The binder covers a surface near the N-terminus of a DUF5606 domain-containing protein from Chitinophagaceae. This surface is built mostly from β-strands and mixes hydrophobic side chains with polar and charged ones. The binder is a nanobody (VHH) of 118 residues.

Target sequence: MVYSKLISITGLPGLFEMVGSKTDGAIVRSLEDKTTKFVSSRVHNFSHLESIEVYTVRENVNLVEVFQAMDKSKEKVPAENDAKAVKAYFEKVYADMDFDRVYASDMKKMVKWFNILKANAVELKLSEEETEENEG

Starting nanobody: QVKLEESGGGLVQAGGSLRLSCAASGSSPEILGMGWFRQAPGKEREFVADILFESGRTYYADSVKGRFTIYRDNYKNTVYLQMNSLKPEDTAVYYCNAFDEEELQHYWGQGTQVTVSS

Backbone model:
């Protein structure tokens, strides 16, 4: 499953793979229950995961870099709804994160999405990284 | 309208194999993909596997990964589910499913019973 095809949808929990495009929406597959459905763009906003950035105390980073750090860490991923544990976790795993601008709700979402990505064996890399690795 | 006809169900001992077939007929050339759901008594219908026709990409429920294989006959609008290493927990009615990307809805077969005895 390719990270570059994953989206989030406002008002719907979890992550989705875009499998078809229509003028007024998208045909998507849920990574949680694997079902296919149509989602209207008149009601929902779609965000490509690979376009999402995270505030740091330096330059912003792509969200995939945070997920890569989480994957490499030996720290146990906390329950997503334990805000204190989640913040403490990111303070250890990605200390450059700007905790004044990255809210508790953002960090909760990162934990939830990471668990979904791992459950679906998603390779945590951008499409440009894939291109560089596949030089022939 | 799309009609789906399943076959290949039956009774098999644990560790055995079955192959389900689903043939789509009717006048809908806009099928995005076909696959299988299953429903055990007292449980909700759950996804098993499907295949997208354009890309050939396959998807599996975690509970069947490595044991079940879905594949398509490109000529016949027919999909097959090879079920190996069957367990009693796989006992269910298996429903063929097609998603029509023009109508934006799922079509379902009548179901075929798979029973795995220990």
């Amino acid at each position: 499953m390719v990270y570059s095809k994953l989206i989030s949808i406002t008002g719907l929990p979890g992550l989705f793979e875009m499998v078809g495009s229509k003028t007024d929406g998208a045909i998507v597959r849920s990574l949680e229950d694997k079902t296919t459905k149509f989602v209207s763009s008149r009601v929902h906003n779609f965000s490509h995961l690979e376009s999402i950035e995270v505030y740091t105390v330096r330059e912003n980073v792509n969200l995939v870099e945070v997920f890569q750090a989480m994957d490499k860490s030996k720290e146990k991923v906390p329950a997503e709804n334990d805000a204190k544990a989640v913040k403490a976790y990111f303070e250890k795993v990605y200390a450059d994160m700007d905790f004044d601008r990255v809210y508790a709700s953002d960090m909760k979402k990162m934990v939830k999405w990471f668990n979904i990505l791992k459950a679906n064996a998603v390779e945590l890399k951008l499409s440009e990284e894939e291109t560089e690795e596949n030089e022939g | 309208q799309v009609k789906l006809e399943e076959s290949g169900g039956g009774l098999v001992q644990a560790g055995g194999s079955l192959r389900l077939s689903c043939a789509a007929s009717g006048s809908s050339p806009e099928i995005l993909g076909m696959g299988w759901f299953r429903q055990a008594p007292g449980k909700e219908r759950e996804f098993v596997a499907d295949i997208l026709f354009e890309s050939g990409r396959t998807y599996y429920a975690d509970s069947v990964k490595g044991r079940f294989t879905i594949y398509r006959d490109n000529y016949k609008n027919t999909v097959y589910l090879q079920m190996n290493s069957l367990k009693p927990e796989d006992t269910a009615v298996y429903y063929c499913n097609a998603f029509d990307e023009e109508e934006l809805q799922h079509y379902w077969g009548q179901g075929t019973q798979v029973t795995v005895s220990s």

Residues are numbered sequentially along each chain, without an antibody numbering scheme. All structures and binding effects here are computed, and only experiments could confirm them. Each variant is made from the current lead and compared with it, beginning with the starting nanobody.

## Variant 1: E101Y

E101Y exchanges a CDR3 glutamate for tyrosine. The starting design has no reliable placement on the target, so E101 has no assignable partners. The variant scores below the start and is dropped. Its placement is also uncertain, leaving no contacts to explain the difference.

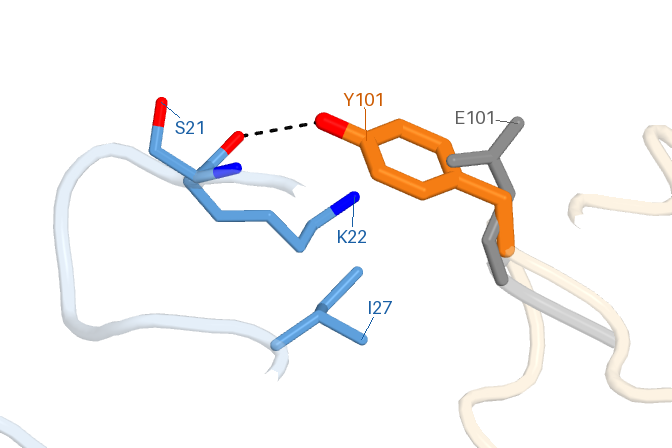
E101Y near target S21, K22 and I27, with the old side chain in gray, the new one in orange and target residues in blue. Each close-up shows one of several predicted models, with close polar atoms joined by dashes; the text goes by what most predictions agree on, which may be fewer bonds.

## Variant 2: H106N

H106N puts a small amide in place of a CDR3 histidine whose contacts are likewise unknown. Predicted affinity rises sharply, and this variant becomes the current lead. The nanobody now adopts a defined pose, with N106 hydrogen bonding to the backbone of target T36. Asparagine can both donate and accept hydrogen bonds, which suits an exposed strand backbone and may help fix CDR3 in place.

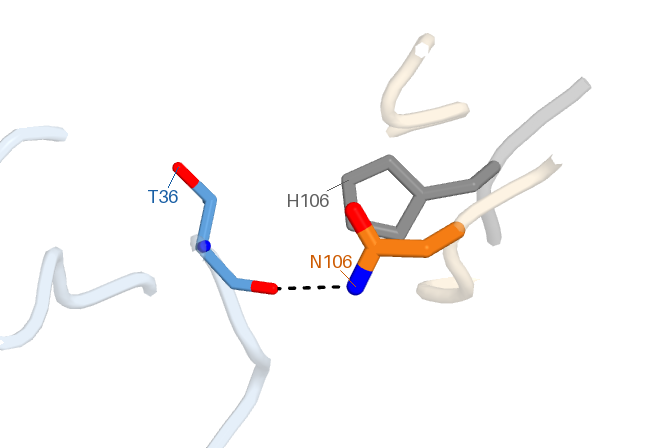
H106N beside target T36.

## Variant 3: R57N

R57N shortens and neutralizes a CDR2 arginine that forms a salt bridge with target E17 while lying near the like charge of target K5. Predicted affinity is lower, so R57 stays. N57 finds no lasting partner, and binder L52 loses its packing against target V19. The salt bridge appears to be worth more than any relief from repulsion.

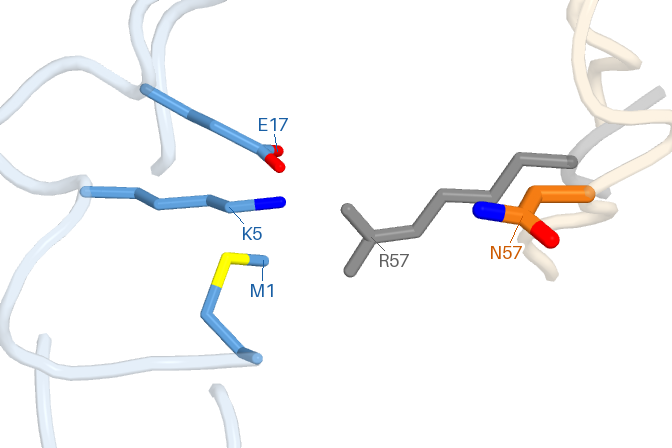
R57N with target M1, K5 and E17.

## Variant 4: R57W

R57W replaces the same arginine, paired with target E17 and close to K5, with a large aromatic residue. The variant scores far below the current lead and cannot be placed reliably. Tryptophan cannot form the salt bridge, and its rigid bulk may be harder to accommodate than asparagine.

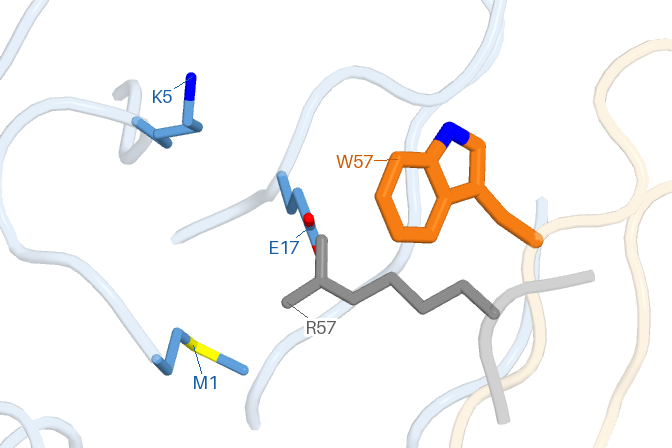
R57W with target M1, K5 and E17.

## Variant 5: F99D

F99D introduces an acid in CDR3, where the phenylalanine rests against target I27, T36 and K37. Predicted affinity falls steeply, and no dependable pose remains. Although a lysine is nearby, this patch probably needs nonpolar cover, and burying a carboxylate beside I27 would be costly.

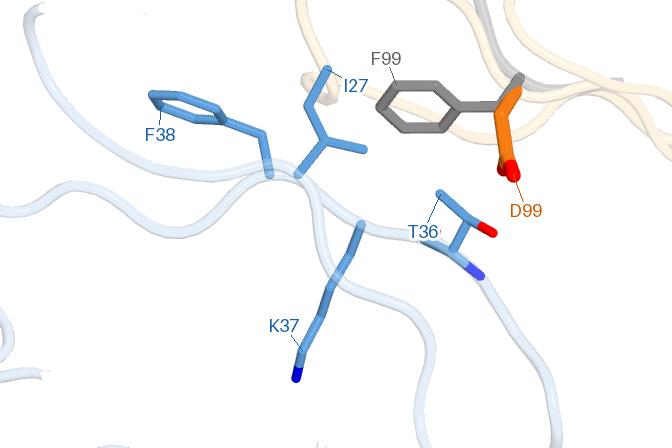
F99D laid onto the earlier design's pose, with target I27, T36, K37 and F38.

## Variant 6: L32S

In CDR1, L32S swaps a leucine that packs against target I27 for a small polar residue. The variant is far inferior by the score. S32 only grazes target V19 and T36, while binder E101 now lies against I27. Serine likely leaves this hydrophobic patch poorly covered, with the glutamate an inadequate substitute.

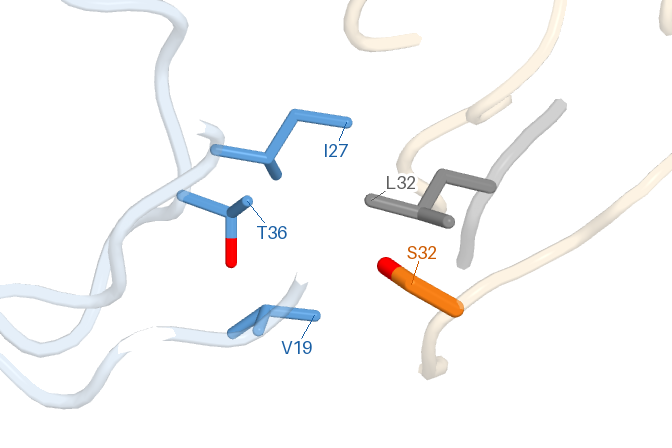
L32S with target V19, I27 and T36.

## Variant 7: L32I+F99N

L32I+F99N changes two binder residues that meet at target I27, with F99 also touching T36 and K37. Predicted affinity is much lower than for the current lead, and the binding geometry becomes uncertain. A polar residue at 99 may fail as aspartate does, but the altered branching at 32 could also contribute.

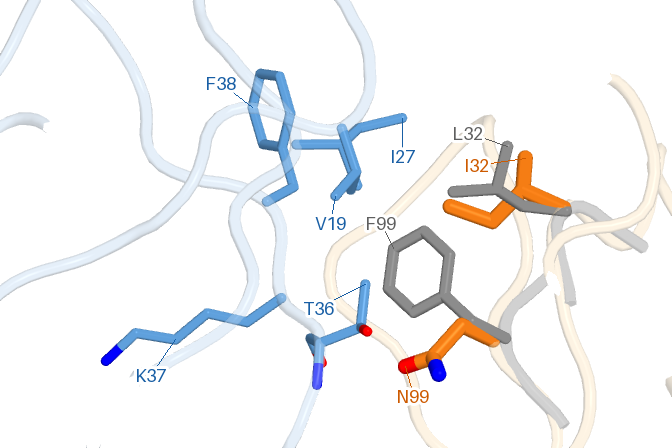
L32I+F99N laid onto the earlier design's pose, with target V19, I27, T36, K37 and F38.

## Variant 8: D50K

D50K reverses the charge of a CDR2 aspartate that forms a salt bridge with target R29. The result is a large fall in predicted affinity, with no trustworthy pose. Lysine presumably turns attraction into repulsion in a region that also holds target K34.

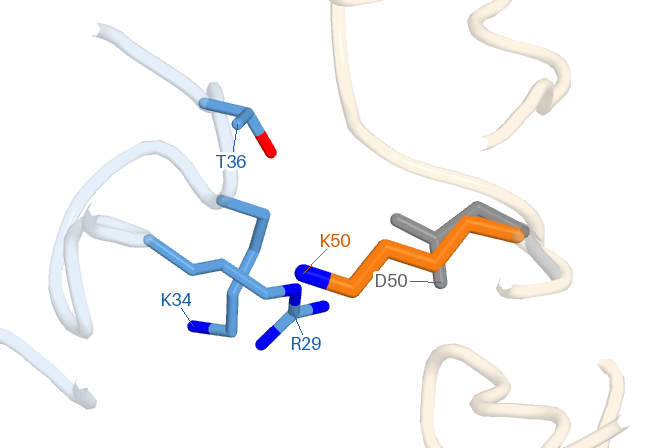
D50K laid onto the earlier design's pose, with target R29, K34 and T36.

## Variant 9: L104W

L104W enlarges a CDR3 leucine that sits against target I27 and F38. Predicted affinity is essentially unchanged, and the current lead keeps L104.

The pose nevertheless moves. W104 packs against target L12, F16, K37 and V39, and its backbone hydrogen bonds to that of F38. Binder L32 reaches target F38, binder D50 hydrogen bonds to target T36, and binder E101 forms a salt bridge with target K22. The bridge from binder R57 to target E17 is lost, and the gains and losses seem to cancel.

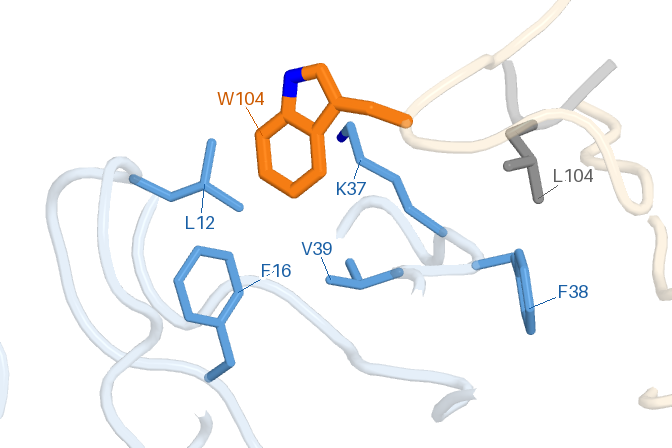
L104W with target L12, F16, K37, F38 and V39, the old binder laid onto the new pose.

## Variant 10: R57Y+F99I

R57Y+F99I replaces both the arginine paired with target E17 and the ring covering target I27, T36 and K37. The pair scores below the current lead.

Y57 makes no persistent contact, and I99 keeps T36 and K37 but misses I27. As the nanobody shifts, its L32 meets target F38, its L52 meets I27 and its D50 hydrogen bonds to T36, while its L104 leaves I27 and F38. Either the missing salt bridge or the rearranged packing could account for the decline.

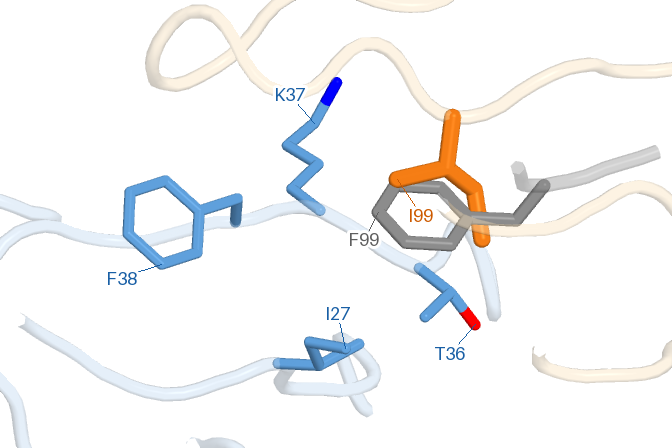
The F99I replacement with target I27, T36, K37 and F38.

## Variant 11: L52I+Y59F

L52I+Y59F makes two conservative replacements in CDR2. L52 touches target V19, while Y59 hydrogen bonds to target E17 and lies against R29. Predicted affinity falls a long way. F59 still contacts R29 but lacks the hydroxyl for E17, and I52 has no stable contact. Both side-chain shape and the hydrogen bond may matter, though their effects cannot be separated here.

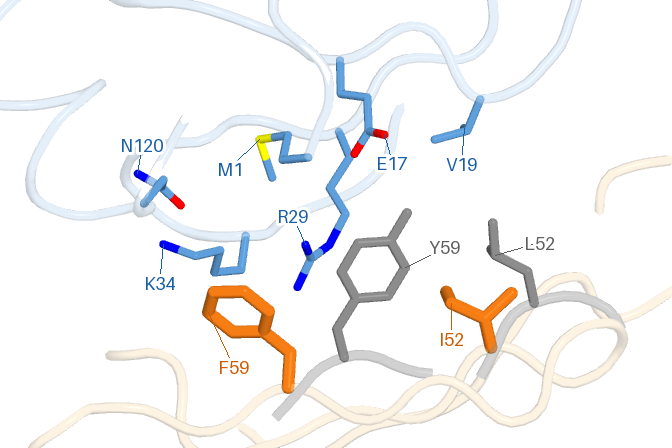
L52I+Y59F with target M1, E17, V19, R29, K34 and N120.

## Variant 12: E54N

E54N substitutes a shorter, neutral amide for a CDR2 glutamate with no consistent target partner. The variant scores above the current lead and takes its place, carrying H106N+E54N forward. N54 hydrogen bonds to the backbone of target V19. As at position 106, asparagine seems to offer suitable reach and chemistry for a strand backbone.

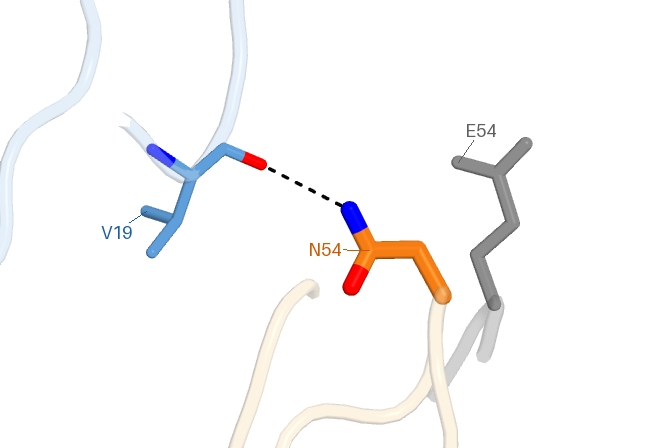
E54N beside target V19.

## Variant 13: D50Y

D50Y places a neutral aromatic residue where the binder's aspartate pairs with target R29. By the score it is greatly inferior, and the nanobody has no well-defined position. Lysine and tyrosine both remove the acid and add bulk, suggesting that this position needs a compact negative side chain.

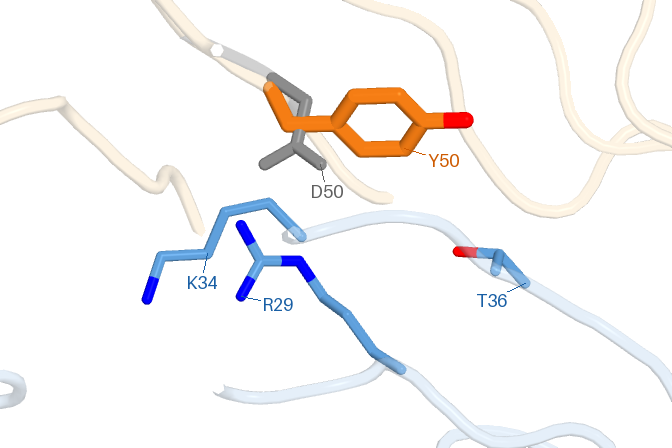
D50Y laid onto the earlier design's pose, with target R29, K34 and T36.

## Variant 14: L104I

L104I moves the branch point of the side chain that contacts target I27 and F38. Predicted affinity falls.

In a shifted pose, I104 touches target L12 and makes a backbone-to-backbone hydrogen bond with F38. Binder L32 trades target I27 for K22 and F38, and binder F37 meets target K34. In CDR2, N54 loses its bond to target V19 and R57 its bridge to target E17, losses that probably outweigh the new packing.

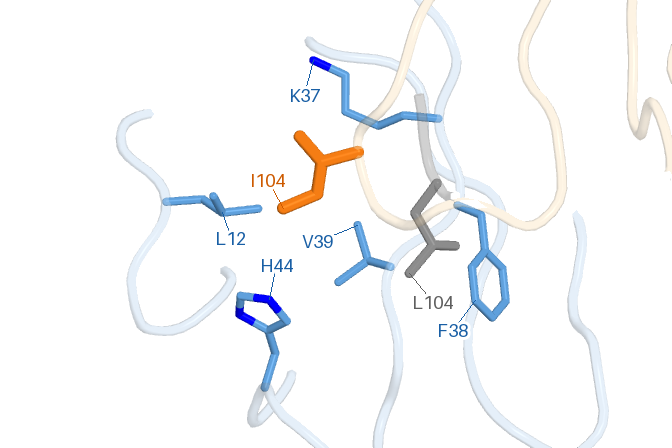
L104I with target L12, K37, F38, V39 and H44, the old binder laid onto the new pose.

## Variant 15: L104V

L104V shortens the same leucine over target I27 and F38. This variant is inferior to the current lead by the score.

V104 also contacts target L12 and pairs with the F38 backbone as the pose moves. Binder D50, E101 and E103 gain contacts with target T36, K22 and V39, respectively, but CDR2 loses the bonds from N54 to target V19 and from R57 and Y59 to target E17. All three replacements at 104 displace the binder, and perhaps only tryptophan buries enough surface to compensate, though it is tested without N54.

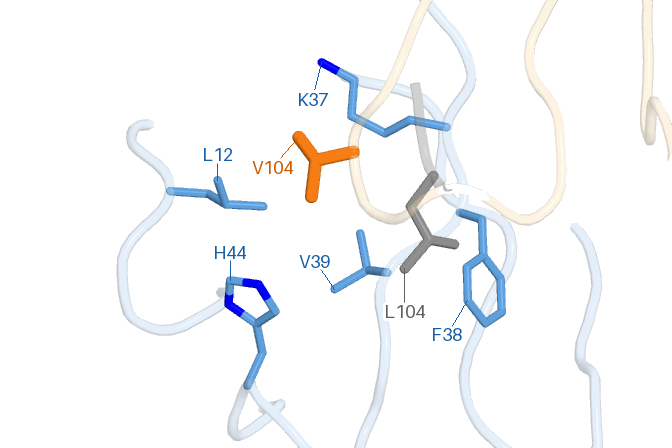
L104V with target L12, K37, F38, V39 and H44, the old binder laid onto the new pose.

## Variant 16: L32I+N106G

L32I+N106G reshapes the leucine on target I27 and removes the side chain bonded to the target T36 backbone. It scores far below the current lead, with no credible pose. Loss of the N106 bond is a plausible cause, but L32I is never tested alone and may share responsibility.

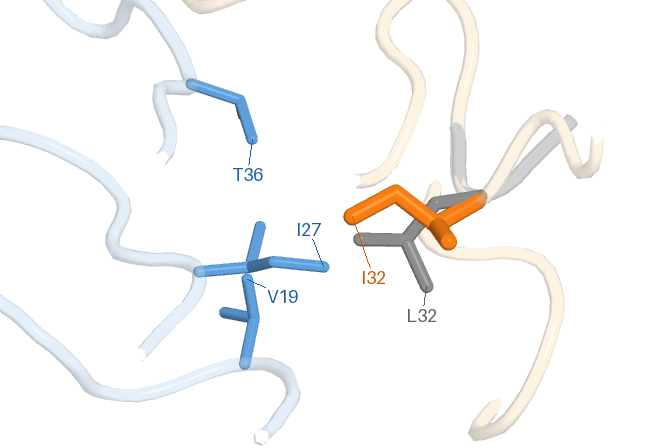
The L32I replacement laid onto the earlier design's pose, with target V19, I27 and T36.

## Variant 17: E101D

E101D keeps the charge but shortens a CDR3 residue that makes a backbone hydrogen bond with target K22. Predicted affinity is lower, and E101 is retained.

D101 only brushes target K22 and F38. The nanobody moves so that its L32, F37 and D50 gain contacts with target K22, K34 and T36, respectively, while its N54, R57 and Y59 lose their bonds to target V19 and E17. Those CDR2 losses likely matter, although the contacts do not show why the shorter side chain changes the pose.

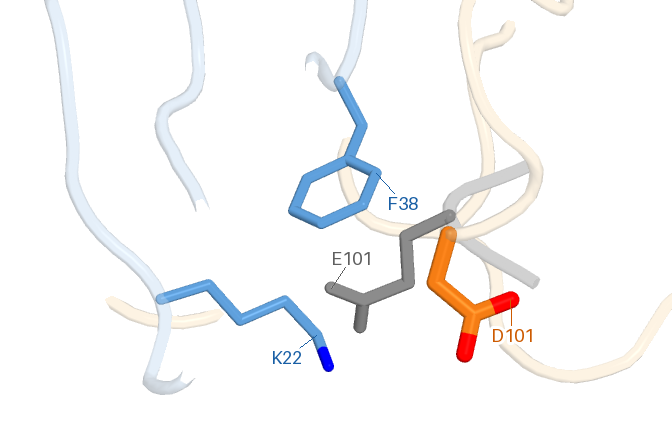
E101D with target K22 and F38, the old binder laid onto the new pose.

## Variant 18: L32F+G33A

L32F+G33A enlarges neighboring CDR1 residues. L32 rests on target I27, and G33 has no regular contact. Predicted affinity is higher, and both replacements join the current lead.

F32 spreads across target V19, G20, I27 and T36, while A33 only skims T36. Binder F37 gains packing against target K34 and binder F99 against target F38, although binder L104 leaves I27. The ring may fill the patch more fully and alanine may stiffen the backbone, but neither can be credited alone.

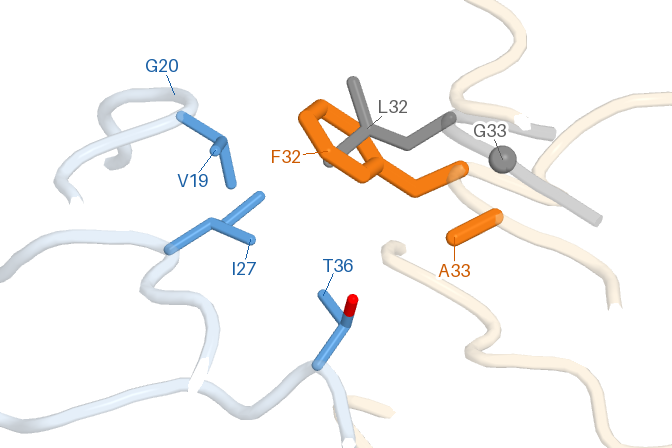
L32F+G33A with target V19, G20, I27 and T36.

## The final design

The best design is variant 18, which carries L32F+G33A+E54N+H106N. It scores far above the start, and its interface is predicted with confidence.

Final sequence: QVKLEESGGGLVQAGGSLRLSCAASGSSPEIFAMGWFRQAPGKEREFVADILFNSGRTYYADSVKGRFTIYRDNYKNTVYLQMNSLKPEDTAVYYCNAFDEEELQNYWGQGTQVTVSS

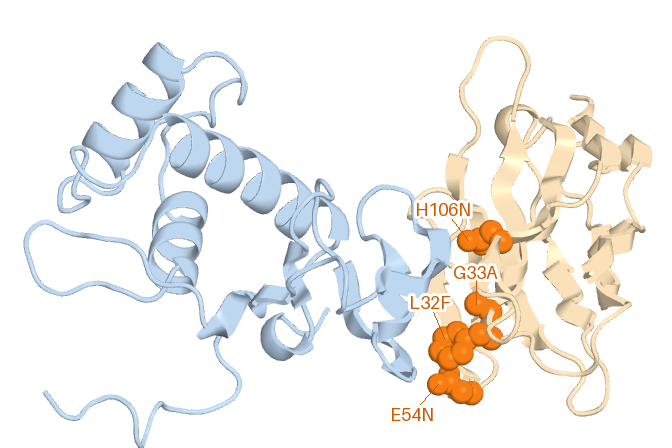
The whole final complex, with the target in pale blue, the binder in pale orange and side chains that differ from the start as orange spheres.

## What this target wants from a binder

The predictions favor hydrophobic cover over the target strands around V19, I27, T36 and F38. Phenylalanines at binder positions 32 and 99 supply it, the former tested only alongside A33. Binder L52 and L104 flank them on target V19 and F38. Framework residues F37 and F47 pack against target K34, though neither is varied.

Around this patch, the predictions favor matched polar groups: binder D50 for target R29, and binder R57 and the Y59 hydroxyl for target E17. Asparagines at 54 and 106 reach the target backbone at V19 and T36, with N106 giving the largest predicted gain.

The predictions disfavor serine at 32, aspartate at 99, and loss of the charges at 50 or 57. They also argue against conservative CDR3 replacements such as L104I, L104V and E101D, which gain new contacts but shift the binder away from its CDR2 bonds to target E17 and V19.